# Design review: a minibinder against a Xanthomonadales phosphatase-domain protein

The target is the tyrosine specific protein phosphatases domain-containing protein from Xanthomonadales bacterium.

Target sequence: MINASYNSDMLFLHKQWDKSVFQYNLNVGSITMMPKPPAGKQLSNFIQYLVSRKIHTVVSLLQFDEVHSFSLTSEGSVCESAGVEFINFPIQDHGVPQFFLPFNQLISTLFNSINAGENIAIHCYAGIGRTGLIAASILIKQGMDVDTALVKLSKTRGLRVPETIGQIAWLHRHASELSK

Starting minibinder sequence: MTEEEKDKELYELFKELFRLMEEMVRNRYDGAKIARVYEIARRISEVSGKRLNFYYRVSRDGDFEMTLFFQ

Predicted complex (target, then binder):
Amino acid sequence: MINASYNSDMLFLHKQWDKSVFQYNLNVGSITMMPKPPAGKQLSNFIQYLVSRKIHTVVSLLQFDEVHSFSLTSEGSVCESAGVEFINFPIQDHGVPQFFLPFNQLISTLFNSINAGENIAIHCYAGIGRTGLIAASILIKQGMDVDTALVKLSKTRGLRVPETIGQIAWLHRHASELSK
Amino acid sequence: MTEEEKDKELYELFKELFRLMEEMVRNRYDGAKIARVYEIARRISEVSGKRLNFYYRVSRDGDFEMTLFFQ
């Protein structure tokens, strides 16, 4: 492959991917909400795109059967090969975290990474419901009230996040504990 | 499948699951082993009637951490 043709194709893909990722900047660091990455051969190209956006960590909220069905079992290996931290924390589609303690530990890890100036990308299937729940939880831990966090994230995403009334209610129920 | 047969299969499934986890903690992340973990977790869920889930983290240096839980 000649380098000029390859670079032109990659620039086109990056411009298309720019339209599908939604970055929320904090004082330092950032949170990017996105749908699931492309599978197959494009997966490594997409992870390299995230590297070009200075993403340090990718968090997948997909469940086992989703990871299998979407052919994303290699996502962690591709991230590792690219020098990107990878976390898979399954949350039921349209659902909430089943156990608060492991979830709160995840939020603390991401909060610390962001406060160190790092950039994280979070995805589920569409990058709206489960993804919005994680993003909101991080902002709440930063000291933002729930309603303000949801307004800001929804503005960034271009539609209401998270998806369900249950997810919003869950955030309200746990806001005090997340803030500690 | 009898309760004894279920218990025996669950024992062997968890034994293999923990062996894979230990290998990844000791010898770095391995995507093929994660694929097997997904398969074992699916089978444990089928036999036990409870959904086994896990989450894991792979650092930039390849260090591996995993936590198992039932839903």

All structures and binding changes described here are computed predictions, not experimental observations.

## 1. Ile34Val

Ile34, in the binder's second helix, only grazes target Thr73. The way I read the prediction, Ile34Val is a non-event for binding. The shorter valine has no stable target contact, which suggests that the original one contributes little. Ile34 stays.

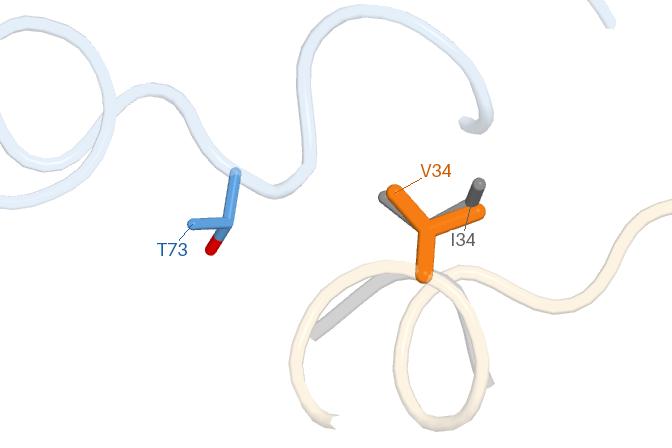
Ile34Val beside target Thr73, with the old side chain in gray, the new one in orange and the target in blue. In every panel, a dashed line is a polar contact in that particular model; the discussion ignores those that don't recur across predictions.

## 2. Gln71Ala

Gln71, the binder's last residue, rests against target Gln98. Adding Gln71Ala should leave predicted binding about the same. Alanine still reaches Gln98, so the glutamine amide seems dispensable here. The mutation is not kept.

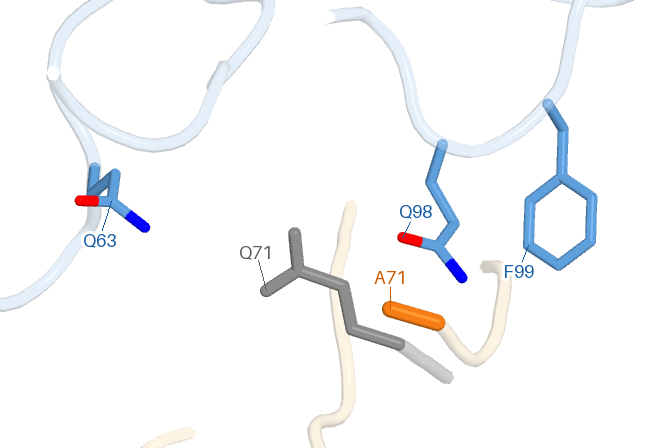
Gln71Ala with target Gln63, Gln98 and Phe99.

## 3. Ala41Leu and Tyr55Val

Binder Ala41, in the second helix, touches target Phe64, while Tyr55, in the binder's first strand, lies against target Phe89 and Pro102. This mutant is predicted to bind about as strongly as the best design so far. Leu41 still meets Phe64, and Val55 keeps Phe89 but loses Pro102. Both mutations may be tolerated, or their effects may cancel. Neither is carried forward.

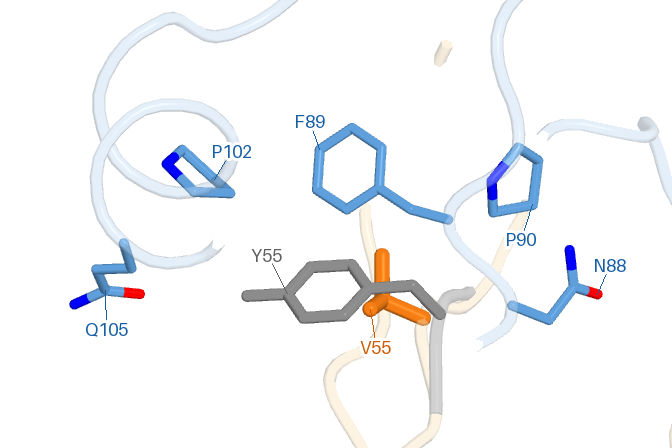
Tyr55Val with target Asn88, Phe89, Pro90, Pro102 and Gln105.

## 4. Phe54Asp

Phe54, in the binder's first strand, sits against target Phe64. With Phe54Asp on the binder, predicted binding is far down on the best design so far. The mutant cannot be placed reliably on the target, so its contacts are unknown. A likely cause is the cost of stripping water from a carboxylate beside an aromatic surface, and aspartate also suits strands poorly. Phe54 stays.

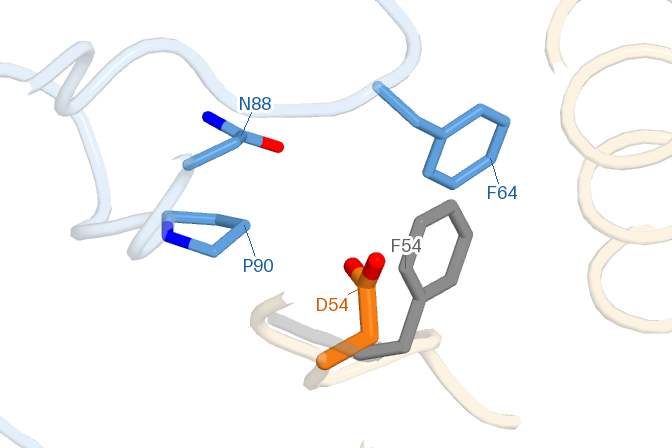
Phe54Asp with target Phe64, Asn88 and Pro90.

## 5. Arg57Pro

Binder Arg57, also in the first strand, lies across target Glu85 and Ile87 and forms a salt bridge with Glu85. Against the best design so far, Arg57Pro is predicted to be much weaker, and no dependable bound structure emerges.

Proline removes the charge and restricts the backbone. The flanking binder residues, Tyr56 and Val58, normally form backbone hydrogen bonds with target Asn88 and Phe86, so a proline between them probably disrupts that strand pairing. The mutation is dropped.

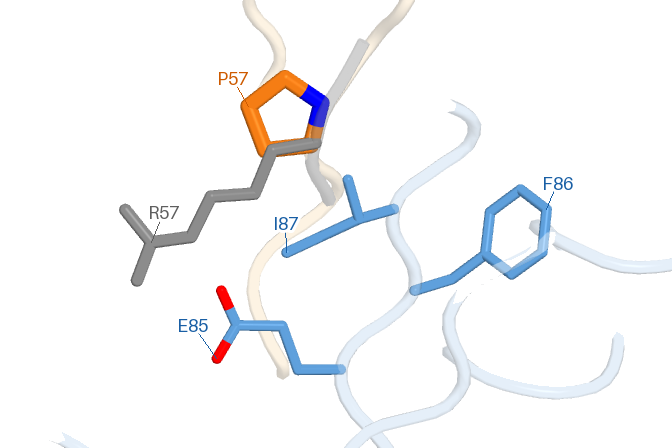
Arg57Pro with target Glu85, Phe86 and Ile87.

## 6. Tyr55Ile

Binder Tyr55, which contacts target Phe89 and Pro102, now changes alone. Carrying Tyr55Ile, the binder shows improved predicted binding, and it becomes the best design so far.

Ile55 keeps Phe89 and gives up Pro102, so added contacts do not explain the gain. A hydrophobic, beta-branched side chain may support the strand while fitting well against Phe89. Valine shares those traits and brings no gain in mutant 3, but it is smaller and comes paired with Ala41Leu.

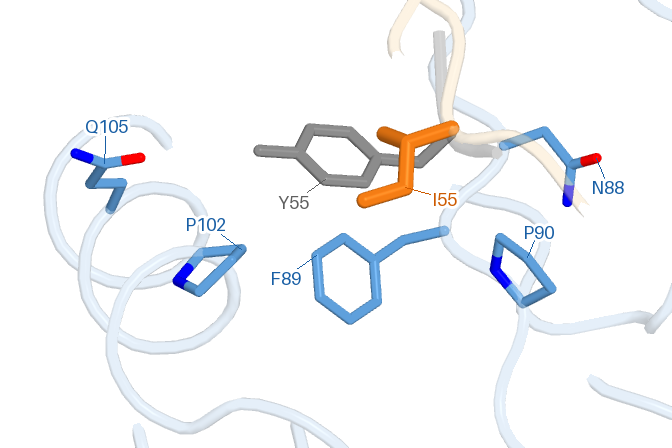
Tyr55Ile with target Asn88, Phe89, Pro90, Pro102 and Gln105.

## 7. Met21Arg

Met21, in the binder's first helix, makes no lasting contact with the target. As I see it, Met21Arg is a predicted gain for binding. Arg21 makes no lasting contact either, so the interface offers no explanation, though an effect on the binder's fold or overall charge is possible. The mutation is carried forward with Tyr55Ile.

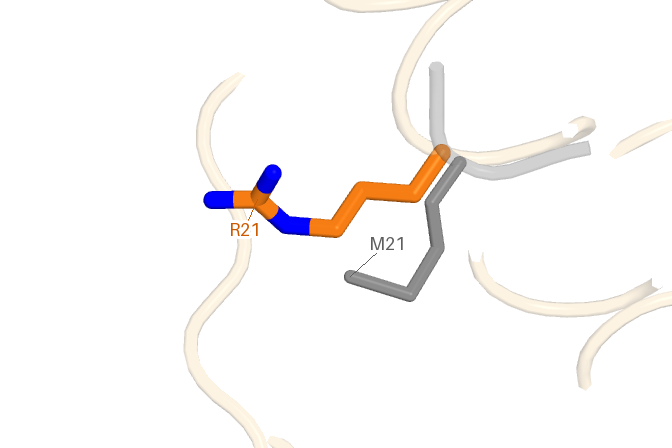
Met21Arg, with no target residue near enough to draw.

## 8. Phe54Ala and Gln71Ser

In the best design so far, binder Phe54 only brushes target Asn88 and Pro90, and binder Gln71 hydrogen-bonds to target Gln63. Adding Phe54Ala and Gln71Ser is expected to make binding much tighter, and both are kept.

Ala54 settles against target Phe64, while Ser71 lightly touches target Gln63 and Gln98. Binder Tyr56 gains contact with Phe64, binder Phe69 reaches Gln98, and binder Asn53 shifts from Phe64 to Gln63. Binder Tyr38 loses its hydrogen bond to target Asn88. A small, uncharged residue at 54 may let the strand seat more closely without the penalty of aspartate, but this mutant cannot separate the two mutations.

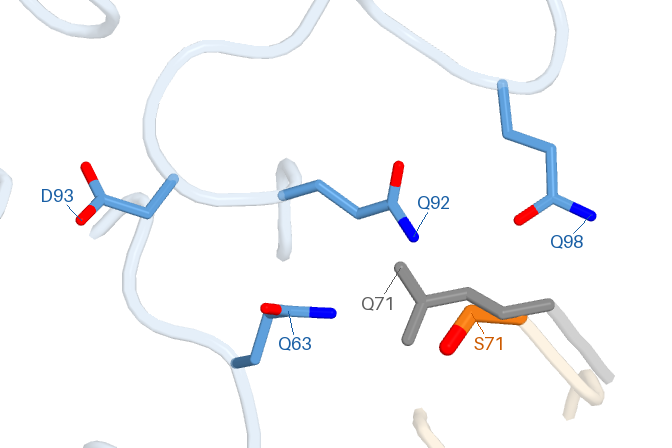
Gln71Ser with target Gln63, Gln92, Asp93 and Gln98.

## 9. Arg42Gln and Ser71His

Arg42, in the binder's second helix, leans on target His68 and hydrogen-bonds to it. Binder Ser71 skims target Gln63 and Gln98. With Arg42Gln and Ser71His, the binder is predicted to bind more weakly than the best design so far.

Gln42 preserves both interactions with His68, and His71 hydrogen-bonds to Gln63 and Gln98, but binder Phe69 loses Gln98. The histidine may displace useful packing, or the charge at 42 may matter. Neither mutation is kept.

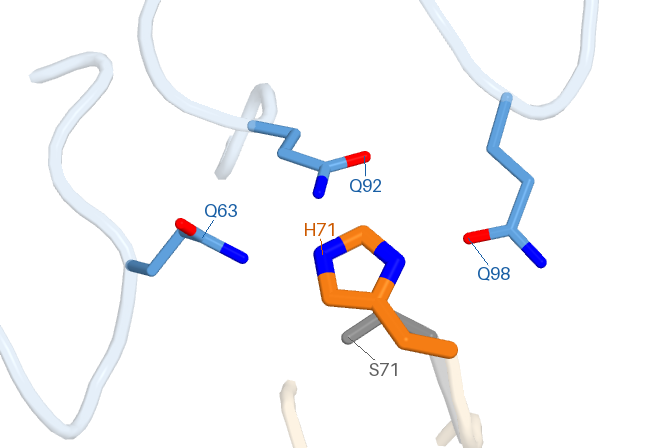
Ser71His with target Gln63, Gln92 and Gln98.

## 10. Val58Ile and Phe70Trp

Binder Val58 touches target Glu80 and pairs its backbone with target Phe86. In the binder's second strand, the backbone of Phe70 hydrogen-bonds to target Gln98. With Val58Ile and Phe70Trp, computed binding is essentially flat against the best design so far.

Both backbone bonds persist, and Ile58 adds packing against target Gly76 and Phe86. These positions may work mainly through the backbone, leaving little to gain from larger side chains. The pair is set aside.

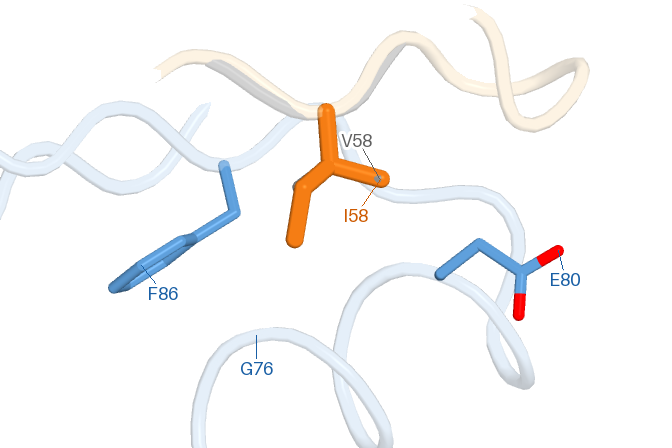
Val58Ile with target Gly76, Glu80 and Phe86.

## 11. Gly62Arg

Gly62, in the binder's second strand, is in marginal contact with target Glu80. Gly62Arg and the best design so far are about equivalent in predicted binding. Arg62 lies against Glu80 and forms a salt bridge, but binder Arg28 loses its own bridge to that residue. One arginine apparently just replaces the other, and Gly62 stays.

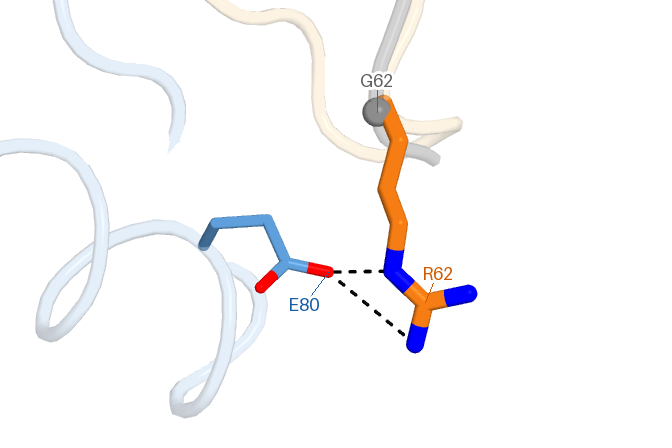
Gly62Arg with target Glu80.

## 12. Tyr29Ala and Arg51Tyr

Both positions lie in binder loops. Tyr29 covers target Gly76, Ser77 and Glu80 and hydrogen-bonds to the backbone and side chain of Ser77, while Arg51 forms a salt bridge with target Asp65. Carrying Tyr29Ala and Arg51Tyr, the binder has impaired predicted binding relative to the best design so far.

Ala29 no longer holds any target contact. Tyr51 lies against target Gln63 and Asp65, with hydrogen bonds to the Asp65 side chain and the backbone of target Phe64 and Asp65. These additions apparently cannot make up for the lost ring, the lost salt bridge, or both. The pair is dropped.

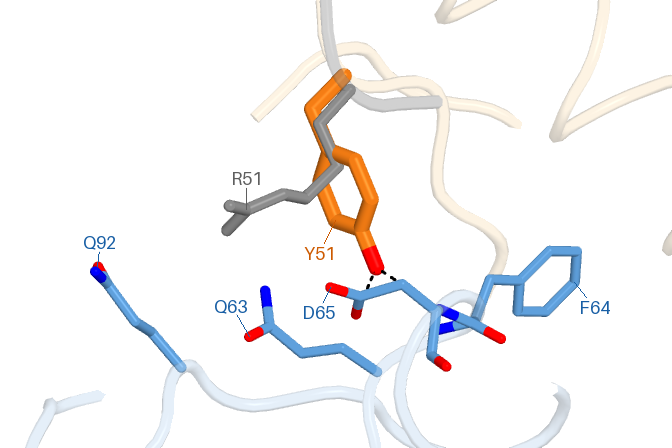
Arg51Tyr with target Gln63, Phe64, Asp65 and Gln92.

## 13. Ile55Asp and Ser71Gln

Binder Ile55 rests on target Phe89, and binder Ser71 just reaches target Gln63 and Gln98. The way I see it, Ile55Asp with Ser71Gln is a large predicted loss for binding.

Asp55 remains against Phe89, Gln71 hydrogen-bonds to Gln63, and binder Phe69 loses Gln98. A charge pressed against an aromatic ring is a plausible cause, echoing Phe54Asp, although this pair alone cannot assign the loss. Neither mutation is kept.

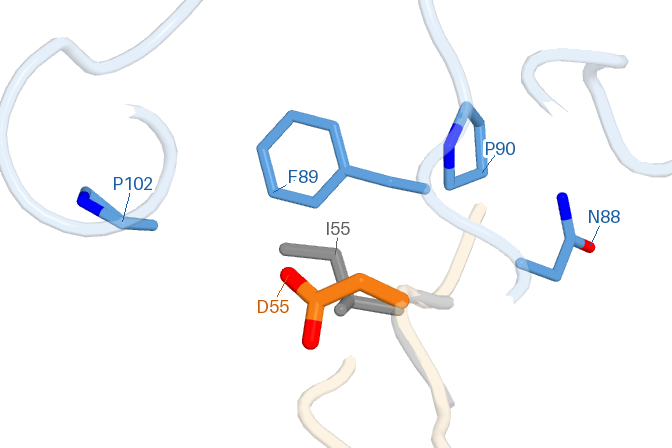
Ile55Asp with target Asn88, Phe89, Pro90 and Pro102.

## 14. Tyr29Phe and Leu68Pro

Binder Tyr29 spans target Gly76, Ser77 and Glu80 and hydrogen-bonds to Ser77. Leu68, in the binder's second strand, has no consistent target contact. Adding Tyr29Phe and Leu68Pro is expected to make binding tighter, and this mutant becomes the best design so far.

Phe29 covers the same residues without the hydrogen bonds, which suggests that the hydroxyl is not essential. Pro68 has no consistent target contact either, but could alter the shape of the strand leading to binder Phe69 and Phe70. The contacts do not explain the gain, and either mutation could be responsible.

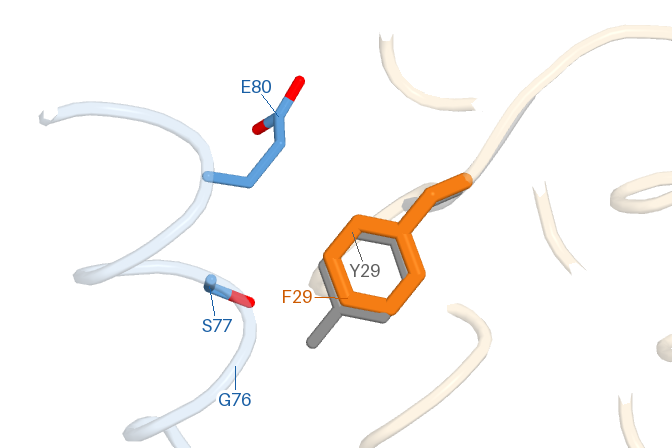
Tyr29Phe with target Gly76, Ser77 and Glu80.

## 15. Tyr38Ser and Arg51Lys

Tyr38, in the binder's second helix, nestles against target Phe64, Val67 and Thr73, and binder Arg51 pairs with target Asp65. The mutant carrying Tyr38Ser and Arg51Lys is modelled as binding more weakly than the best design so far.

Lys51 keeps the salt bridge, whereas Ser38 only grazes Phe64 and Thr73. Binder Arg42 also loses its hydrogen bond to target His68. Lost aromatic packing is a plausible reason, though the lysine may contribute. Both mutations are dropped.

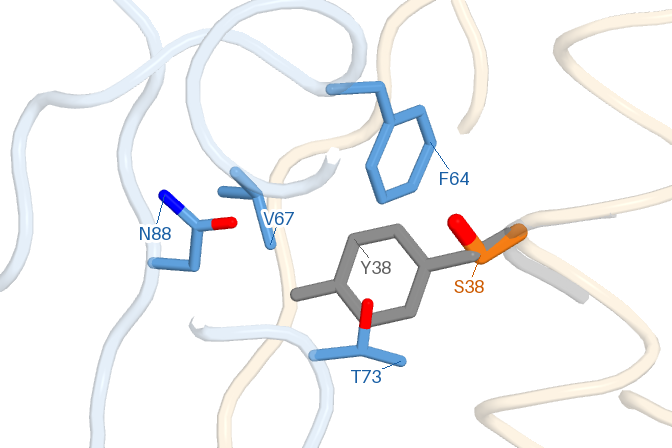
Tyr38Ser with target Phe64, Val67, Thr73 and Asn88.

## 16. Ser71Gln

Binder Ser71, in light contact with target Gln63 and Gln98, reverts to glutamine. Against the best design so far, Ser71Gln is roughly equivalent in predicted binding, so Ser71 stays.

Gln71 lies against Gln63 and hydrogen-bonds to it without evident benefit. This indifference points to Phe54Ala as the main source of the gain in mutant 8, and to Ile55Asp as the main source of the loss in mutant 13. Both are inferences, since the rest of the binder differs slightly here.

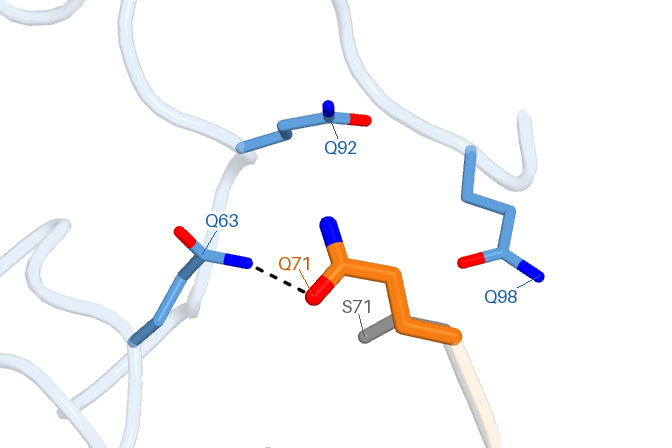
Ser71Gln with target Gln63, Gln92 and Gln98.

## The resulting design and what the target wants

The best design overall is mutant 14, which carries Met21Arg, Tyr29Phe, Phe54Ala, Tyr55Ile, Leu68Pro and Gln71Ser. Its predicted binding is far better than that of the starting design, and its interface is modelled with confidence.

Final sequence: MTEEEKDKELYELFKELFRLREEMVRNRFDGAKIARVYEIARRISEVSGKRLNAIYRVSRDGDFEMTPFFS

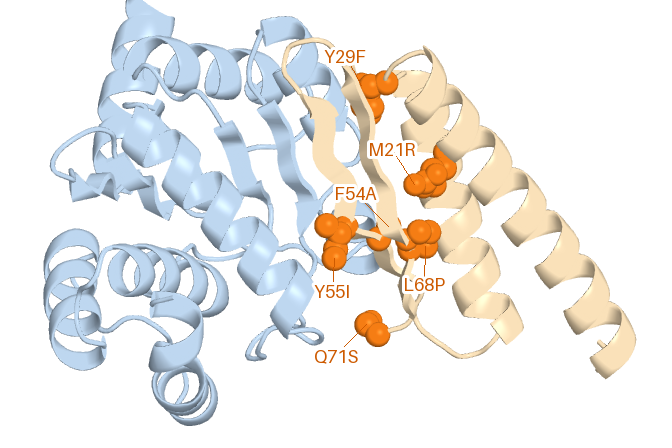
The whole final complex, with the target in pale blue, the binder in pale orange and side chains that differ from the start as orange spheres.

The predictions favor a binder strand that pairs with target Phe86 and Asn88 through the backbone of binder Val58 and Tyr56. Along it, they favor a small, nonpolar residue at 54 beside target Phe64, and isoleucine at 55 against target Phe89. Aspartate at either position and proline at 57 are best avoided.

Around that strand, the favored designs keep aromatic rings at binder 38 and 56 against target Phe64, at binder 29 over target Gly76 and Ser77, and at binder 69 against target Pro90, Gln98 and Phe99. Binder Arg28, Arg51, Arg57 and Arg60 pair with target Glu80, Asp65, Glu85 and Glu118 respectively, although no mutant isolates the value of these bridges.

Binder Arg21 is worth keeping despite its unexplained benefit, as is Pro68 alongside Phe29. Extra hydrogen bonds at binder 71, more bulk at 58 and 70, and a competing arginine for target Glu80 bring no predicted gain.